Binder mutations against the lactose-specific IIa component

The target is the lactose-specific IIa component of the PTS system from Bacillota.

Target sequence: MSEEIASLAMRLIFSSGNAKSTAIQAIQKAEENITEAKELLKEAQAQLHEGHEIQTKLMQDEINGKQVEKSILLIHAQDHFMAADTVILLAKQILNLYERLDQDEAA

Starting binder sequence: SKTRFEILQEKSQRVLDAAMDVIHADDDIAELRKAAKNLVQVAEDSVDISGEPDISLDSVDNILESTPKKDLKSALITFAALVLTALFEALDAQ

Folding the sequences together gives this model.
Amino acid sequence: MSEEIASLAMRLIFSSGNAKSTAIQAIQKAEENITEAKELLKEAQAQLHEGHEIQTKLMQDEINGKQVEKSILLIHAQDHFMAADTVILLAKQILNLYERLDQDEAA
Amino acid sequence: SKTRFEILQEKSQRVLDAAMDVIHADDDIAELRKAAKNLVQVAEDSVDISGEPDISLDSVDNILESTPKKDLKSALITFAALVLTALFEALDAQ
Repeated sequence: MSEEIASLAMRLIFSSGNAKSTAIQAIQKAEENITEAKELLKEAQAQLHEGHEIQTKLMQDEINGKQVEKSILLIHAQDHFMAADTVILLAKQILNLYERLDQDEAA
Repeated sequence: SKTRFEILQEKSQRVLDAAMDVIHADDDIAELRKAAKNLVQVAEDSVDISGEPDISLDSVDNILESTPKKDLKSALITFAALVLTALFEALDAQ
């Protein structure tokens, strides 16, 4: 396995794992403090941005004819990325729901 | 003071940094040995040892001596990935 692919896979695991865990923290905070929850979700989205860049590079390299080494480590890394992307999507909807509930109670 | 979540996030960064040192270690066995020992130390400081990968501070010297150099780096990278996964599982439970 090349040094480049190992580095990209490890960074993808890291950025994706952090993003996912931060988004879960945002969900858990949303009932108590929606302002802090929104800040955590913004942080999670920023953490996932590095993962998006890595995925884009891998796809562009393959489309441009570069032989992209496929490995179980890289597949594992992409599973982390897809999980993080999905959790962030749902976290956005959950925070929107809590925000609406707060507005309804204030009214 | 730091929350448990913040402590675990810092530990995950240290594991990543140590893993990058292993990945970027040249064919120099001394550099790889130093990076490997650091990775194992950071991992043991970071993760509950119960049920963790077979690589540990107690075994690292033996593994470094007995594992072919070409396989050693791959084993250490795999170890680092499993440690990060365990750390994120702990973070998710917070």

All structures and outcomes here are computed predictions, and none has been measured in an experiment.

1. Does binding survive Ile23→Asn, in helix 1 of the starting binder, intact? No, it is predicted to weaken. Ile23 rests against the target's Glu3 and Ala6, whereas Asn23 meets target Met10 in a shifted pose, and binder Leu16 loses its own contact with that methionine. A polar amide may be a poor substitute for hydrocarbon at this spot. The starting design remains the current lead.

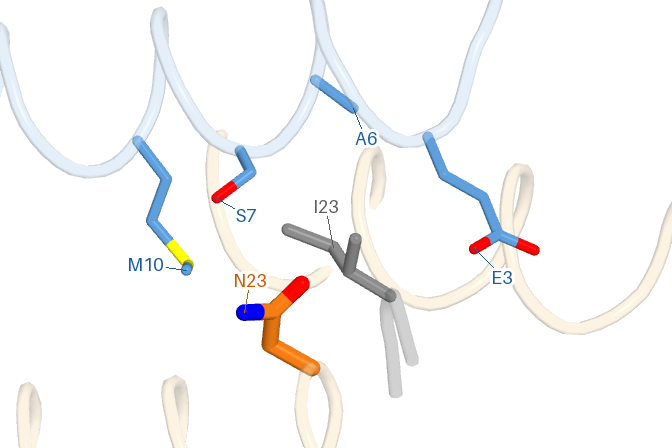
Ile23→Asn is shown with the old side chain in gray, the new one in orange, and target Glu3, Ala6, Ser7 and Met10 in blue. Here and below, any dashes link polar atoms that lie close in one sampled model; a bond that most other predictions lack is treated as absent in the text.

2. How would you characterise the impact of Leu84→Glu, in helix 4, on the bound state? The modelled bound state is greatly destabilised. Leu84 lies against target Ile13, and with glutamate there the binder can no longer be placed reliably. The likely cost is that of burying a charge against a nonpolar side chain, which cannot replace the water a carboxylate gives up.

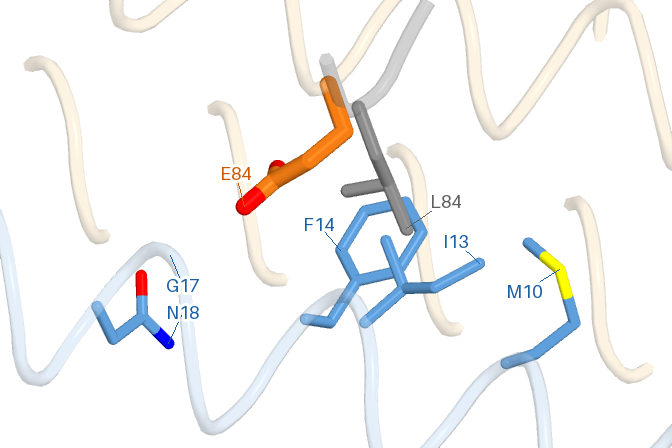
Leu84→Glu is shown with target Met10, Ile13, Phe14, Gly17 and Asn18.

3. Is this binder improved by Ser12→Asp and Leu16→Asn, both in helix 1? It appears not; predicted binding worsens. Both original residues touch target Phe14, and the leucine also covers target Met10. In the altered pose, Asp12 hydrogen-bonds to target Ser21 and Gln25, while Asn16 keeps the phenylalanine contact, leaves the methionine and bonds to target Asn18. The new hydrogen bonds apparently fail to repay the lost nonpolar packing, though neither mutation is tested alone.

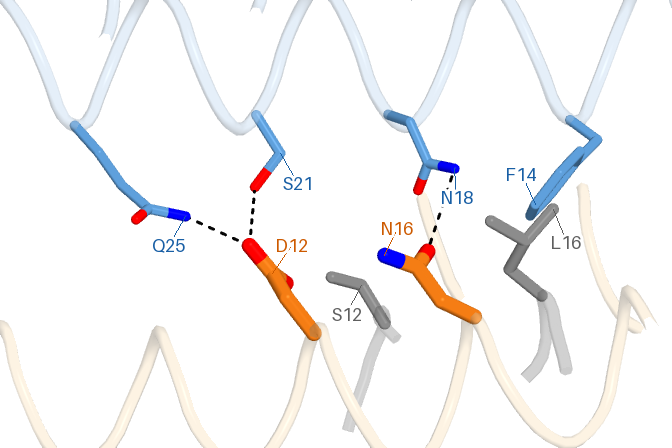
Ser12→Asp and Leu16→Asn appear with target Phe14, Asn18, Ser21 and Gln25, the old binder laid onto the new pose.

4. Is Asp92→Phe, near the end of helix 4, something you would regret ordering? Not really; predicted binding is about unchanged. Asp92 forms a salt bridge with target Lys20, hydrogen-bonds to target Ser21 and touches target Ile24. The ring gives up the polar links but lies against the same lysine and isoleucine, so packing may compensate. A tie leaves the current lead in place.

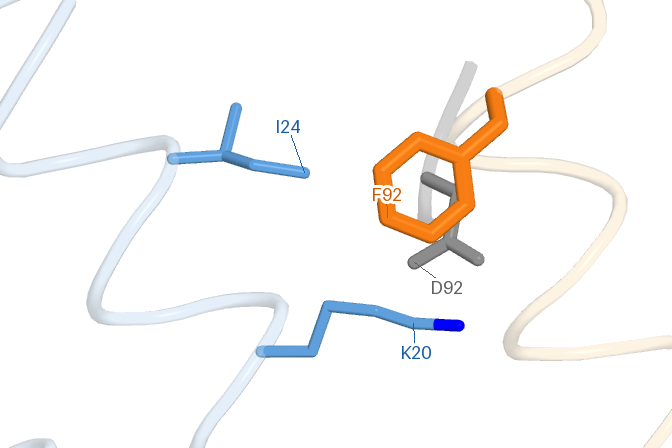
Asp92→Phe appears with target Lys20 and Ile24, the old binder overlaid on the new pose.

5. Do Phe88→Arg and Asp92→Leu, in helix 4, leave binding better or worse than in the current lead? Far worse, the prediction says. Phe88 normally sits over target Phe14, Gly17 and Asn18, and Asp92 pairs with target Lys20, but the mutant has no dependable bound arrangement. Since position 92 tolerates a nonpolar residue in trial 4, suspicion falls on arginine, which brings a charge to the shallow surface over the target's glycine.

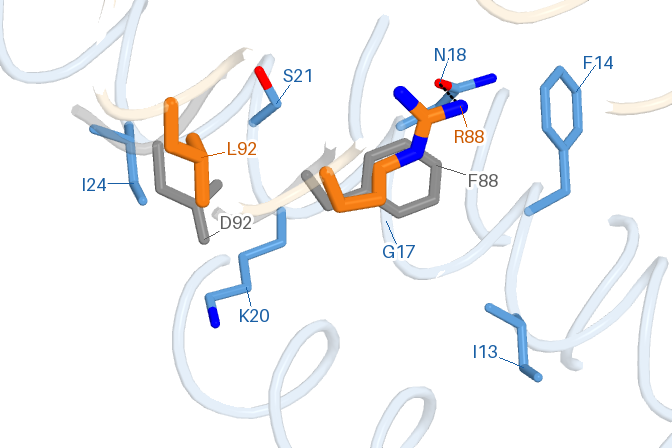
Phe88→Arg and Asp92→Leu are shown with target Ile13, Phe14, Gly17, Asn18, Lys20, Ser21 and Ile24.

6. Does binding hold up under Ser12→His in helix 1 and Gln94→Leu at the binder's tail? No, it weakens in the model. His12 retains the serine's contact with target Phe14 and adds a hydrogen bond to target Asn18. Gln94 has a backbone hydrogen bond with target Gln28, which Leu94 only grazes. Binder Phe5 also moves from target Ser21 and Gln25 to target Thr22 and Glu43. These contacts do not single out a cause.

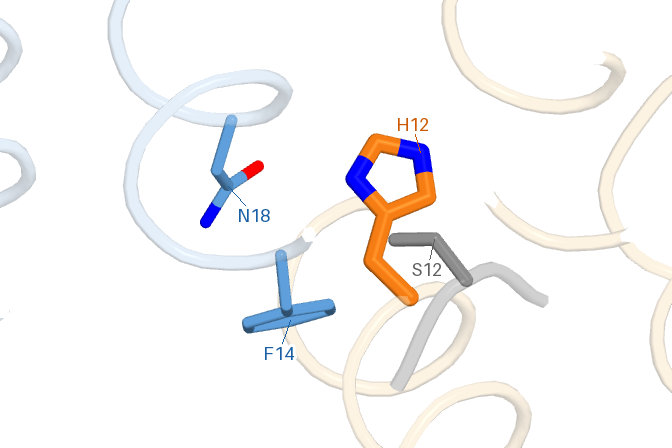
Ser12→His is shown beside target Phe14 and Asn18.

7. What do Leu16→Phe in helix 1 and Thr85→Ser in helix 4 do to the bound state? They are predicted to stabilise it. Phe16 covers target Met10 and Phe14, as leucine does, and extends to target Arg11. Ser85 keeps the threonine's hydrogen bond to target His76 and turns simple contact with target His80 into a hydrogen bond. A broader ring and a less hindered hydroxyl could each help, and their shares cannot be separated. Both mutations are carried forward in the current lead.

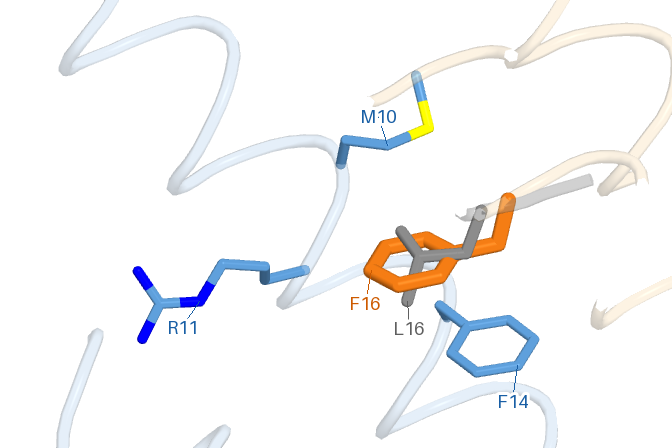
Leu16→Phe is shown with target Met10, Arg11 and Phe14.

8. Is the binder improved by Ile23→Val in helix 1 with Asp54→Gly in a loop? It appears not; computed binding hardly changes. In the current lead, Ile23 touches target Glu3, Ala6, Ser7 and Met10, while the shorter valine only brushes the glutamate in a shifted pose. Binder position 54 has no lasting target contact either way. The full reach of isoleucine seems dispensable, but neither mutation is kept.

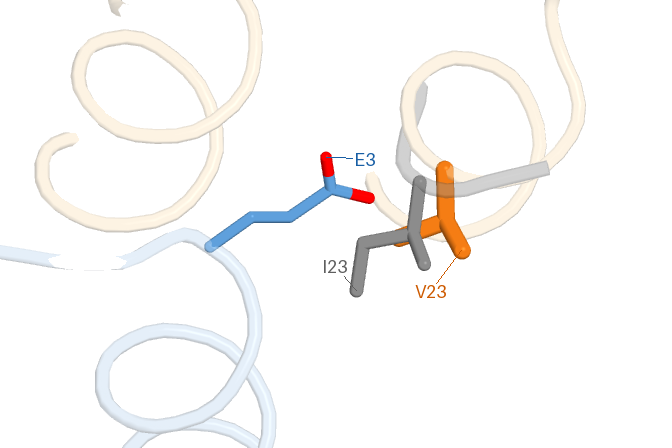
Ile23→Val appears with target Glu3, the old binder superimposed on the new pose.

9. Would you regret ordering Lys70→Ser, in helix 4? Not really; binding is expected to stay about the same. Neither side chain makes steady contact with the target, which probably explains why removing this positive charge matters so little.

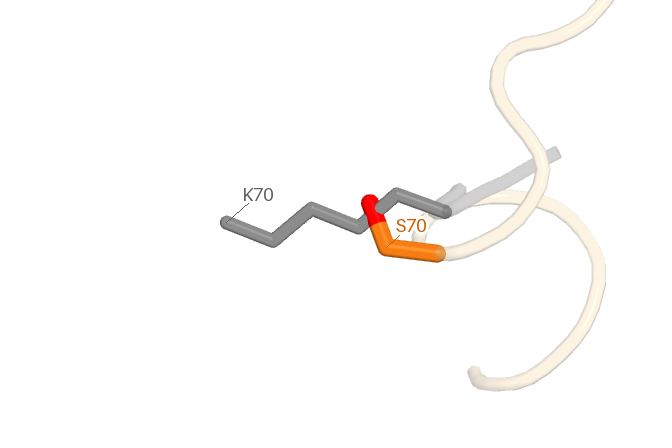
Lys70→Ser is shown with no target residue close enough to draw.

10. Can you tell whether Phe5→Leu in helix 1 and Phe88→Val in helix 4 leave binding better or worse? Much worse, as modelled. Phe5 leans on target Ser21 and Gln25, and Leu5 on target Thr22 and Gln25. Val88 stays over target Gly17 and meets target His80, but loses the ring's contacts with target Ile13, Phe14 and Asn18. Nonpolar character without enough size may be inadequate here, although either lost ring could contribute.

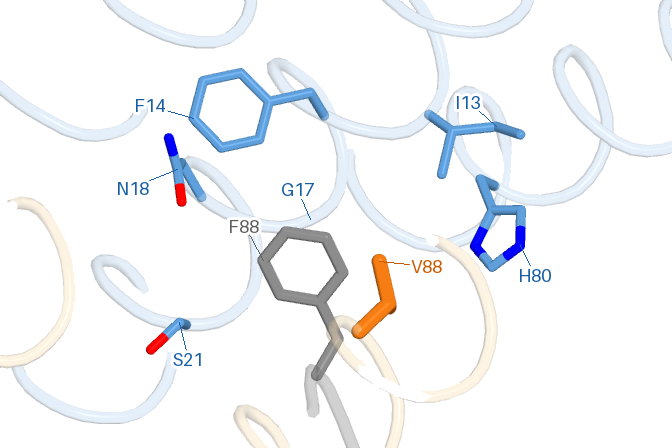
Phe88→Val is shown with target Ile13, Phe14, Gly17, Asn18, Ser21 and His80.

11. Does binding survive His24→Asp, in helix 1, intact? Yes, essentially intact in the prediction. His24 touches and hydrogen-bonds to target Glu3, whereas the aspartate has no stable partner on the target. A bond at the rim of an interface competes with water, so this one may be worth little. The current lead keeps its histidine.

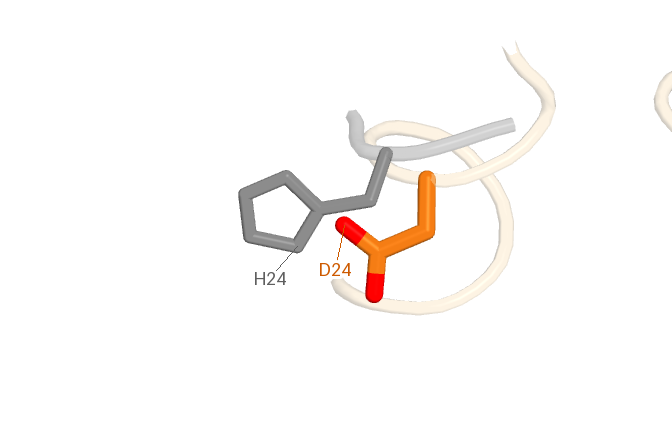
His24→Asp appears with the old binder laid onto the new pose and no target residue near enough to draw.

12. How would you describe the effect of Ile23→Phe, in helix 1, on the bound state? Its computed stability is about unaltered. The pose shifts, and the ring meets target Glu3 and Ser7 without the isoleucine's contacts to target Ala6 and Met10. With valine also tolerated and asparagine unfavorable in the starting design, binder position 23 seems to care more about nonpolar character than exact shape.

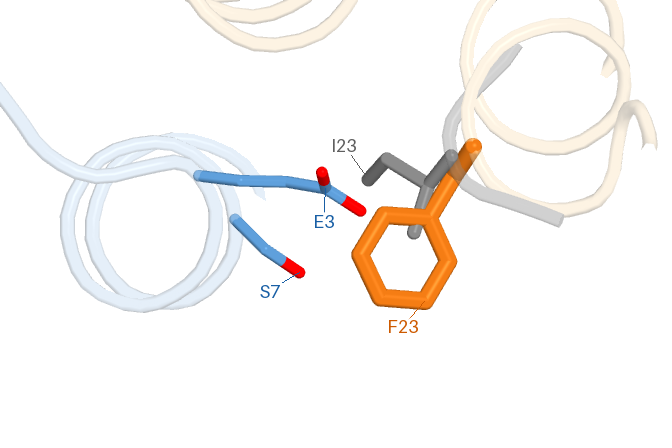
Ile23→Phe appears with target Glu3 and Ser7, the old binder overlaid on the new pose.

13. Do Ser12→Thr in helix 1 and Leu84→Phe in helix 4 improve this binder? It appears not; modelled binding worsens. Thr12 presses on target Phe14, which the current lead's serine only skims. Phe84 keeps the leucine's contact with target Ile13 and spreads to target Met10 and Phe14, but neighbouring binder Ser85 loses its hydrogen bond to target His80. Extra bulk at either position may disturb the fit even while adding contact.

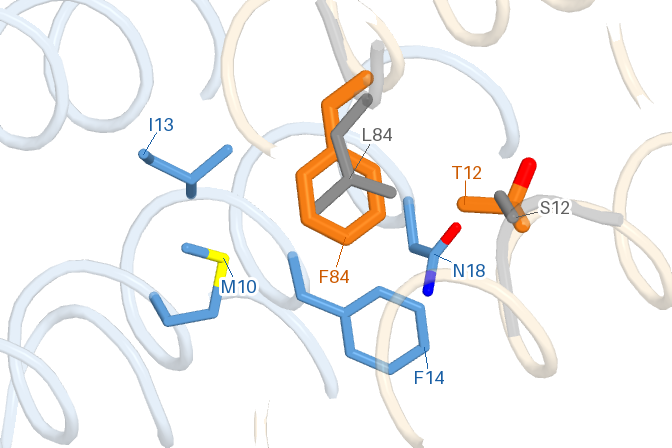
Ser12→Thr and Leu84→Phe are shown with target Met10, Ile13, Phe14 and Asn18.

14. Is His24→Tyr, in helix 1, an order you would regret? Not really; predicted binding stays level. Tyrosine gives up the histidine's hydrogen bond and packing with target Glu3 and finds no regular replacement. That residues as different as aspartate and tyrosine both tie with histidine suggests that this binder position contributes little.

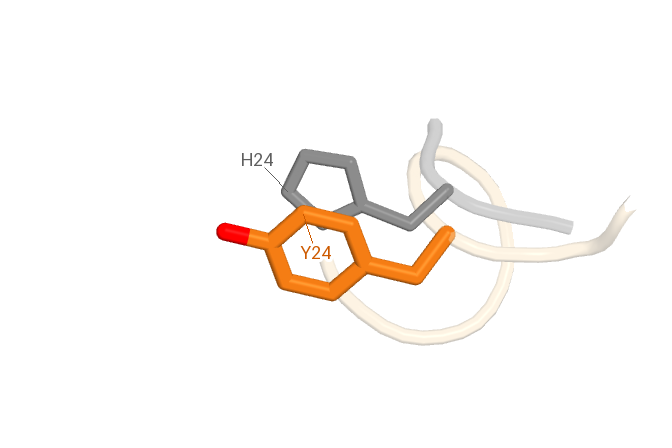
His24→Tyr appears with the old binder superimposed on the new pose and no target residue within drawing distance.

15. Is binding better or worse than in the current lead with Phe88→Val and Asp92→Ala, both in helix 4? Worse, by prediction. Of the target residues under the ring, Val88 retains only Gly17. Ala92 touches target Lys20 and Ser21 but cannot make the aspartate's salt bridge or side-chain hydrogen bond. Trial 4 suggests those polar links are replaceable, so the missing ring is the likelier cause, though it is not isolated.

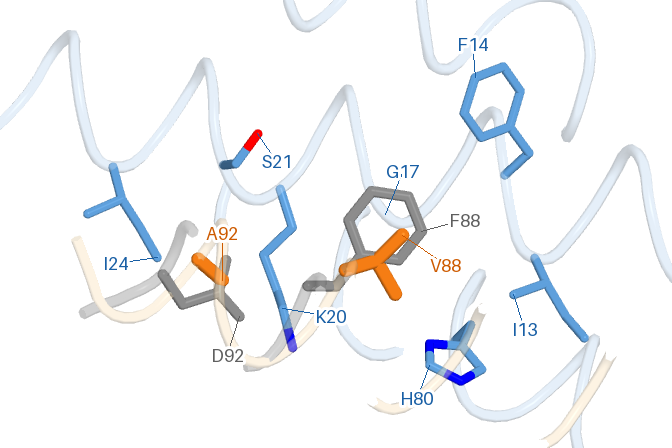
Phe88→Val and Asp92→Ala are shown with target Ile13, Phe14, Gly17, Lys20, Ser21, Ile24 and His80.

16. Does binding come through Gln13→Lys in helix 1 and Pro53→Glu in a loop intact? Yes, it is predicted to be much the same. Lys13 lies against target Phe14 just as glutamine does, plausibly because both offer the ring a stretch of methylene groups. Binder position 53 makes no consistent target contact before or after. Neither mutation is carried forward.

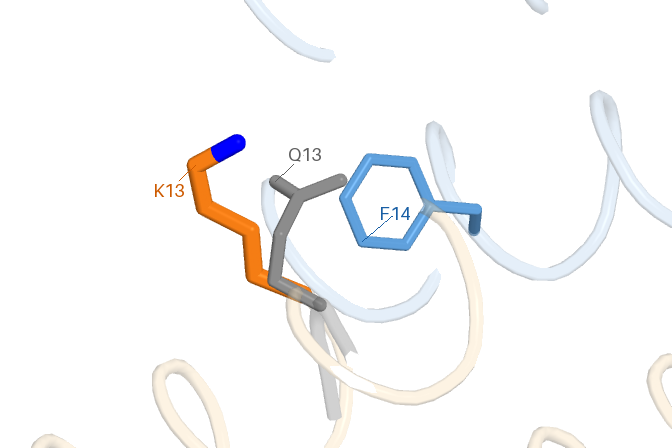
Gln13→Lys is shown beside target Phe14.

17. How does the bound state respond to Phe5→Ser and Gln13→Ser, both in helix 1? It is destabilised in the model. Ser5 loses the ring's hold on target Ser21 and Gln25, and Ser13 scarcely reaches target Phe14. In helix 4, binder Phe88 also loses contact with target Ile13. Serine is probably too short to fill the space at one or both positions.

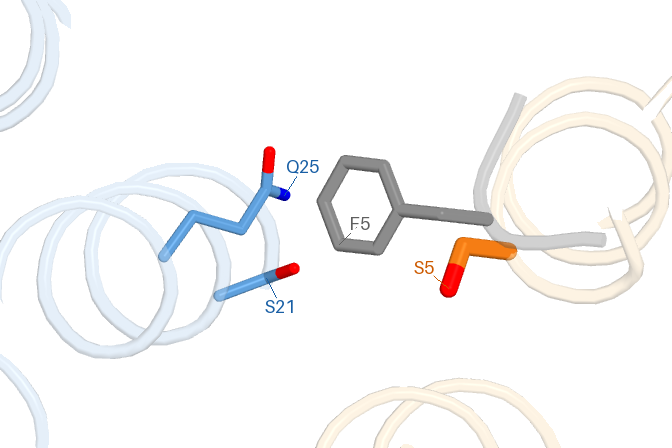
Phe5→Ser is shown with target Ser21 and Gln25.

18. Is this binder improved by Leu8→Asp, in helix 1? It appears so; predicted binding strengthens. Leu8 has no steady target contact, while Asp8 accepts a hydrogen bond from target Gln25. Nearby, binder Arg4 now rests on that glutamine and hydrogen-bonds to target Gln28, and binder Phe5 moves onto target Thr22. A carboxylate plausibly suits this amide-rich patch, although the gain may also come from the rearranged neighbours. The mutation joins the current lead.

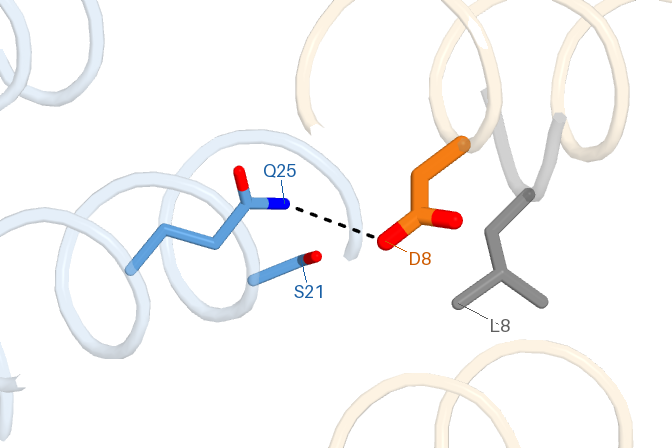
Leu8→Asp appears with target Ser21 and Gln25, the old binder laid onto the new pose.

19. Would you regret ordering Ser46→Asn in helix 2 with Gly51→Asn in a loop? Not really; computed binding is about unchanged. Neither position engages the target steadily, with the old residue or the new. Binder His24 gains a contact with target Glu3, to no evident benefit, and the current lead stands.

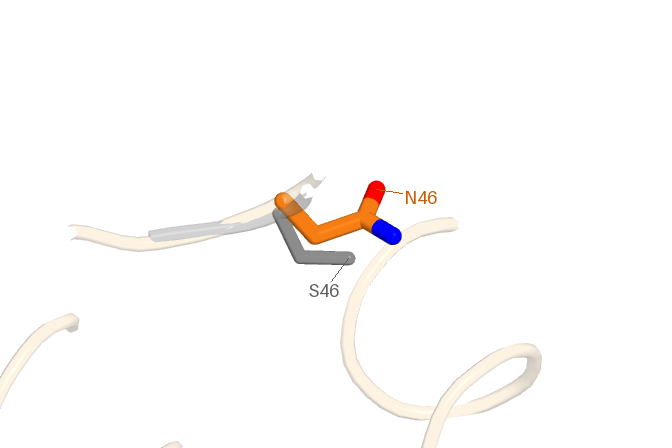
Ser46→Asn is shown with no target residue near enough to draw.

The best design overall is that of trial 18, which carries Leu8→Asp, Leu16→Phe and Thr85→Ser. It is predicted to bind far better than the start, and its interface is modelled with confidence.

Final binder sequence: SKTRFEIDQEKSQRVFDAAMDVIHADDDIAELRKAAKNLVQVAEDSVDISGEPDISLDSVDNILESTPKKDLKSALITFAALVLSALFEALDAQ

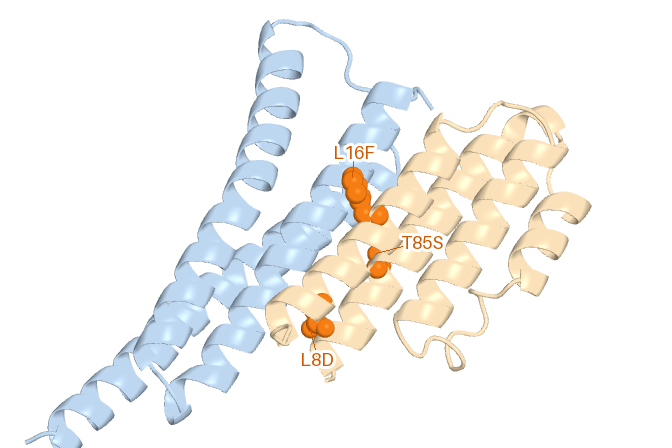
The whole final complex is shown with the target in pale blue, the binder in pale orange and the side chains that differ from the start as orange spheres.

The predictions favor a binder whose helices 1 and 4 cover the target's Met10, Ile13, Phe14 and Gly17 with well-fitted nonpolar side chains. On the binder, that means an aromatic ring at position 88, leucine at 84, a nonpolar residue at 23 and phenylalanine at 16. That last residue is supported only together with Ser85, whose small hydroxyl side chain bonds to the target's His76 and His80. Every variant lacking binder Phe88 or Phe5 fares worse, though always with another mutation present.

Around this core, the predictions favor polar partners for the target's amides: binder Asp8 for target Gln25, binder Arg4 for target Gln28, and binder Gln9 and Ser12 for target Asn18. Binder Asp92 pairs with target Lys20, although phenylalanine serves about equally in the starting design. Binder position 24 and the tested sites away from the interface offer no evident gain. The changes to avoid appear to be charges at binder positions 84 and 88, small polar residues at 16 and 23, smaller side chains at 5 and 88, and extra bulk at 12 and 84. Of these, only Leu84→Glu and Ile23→Asn are tested alone, so the rest are inferences from paired mutations.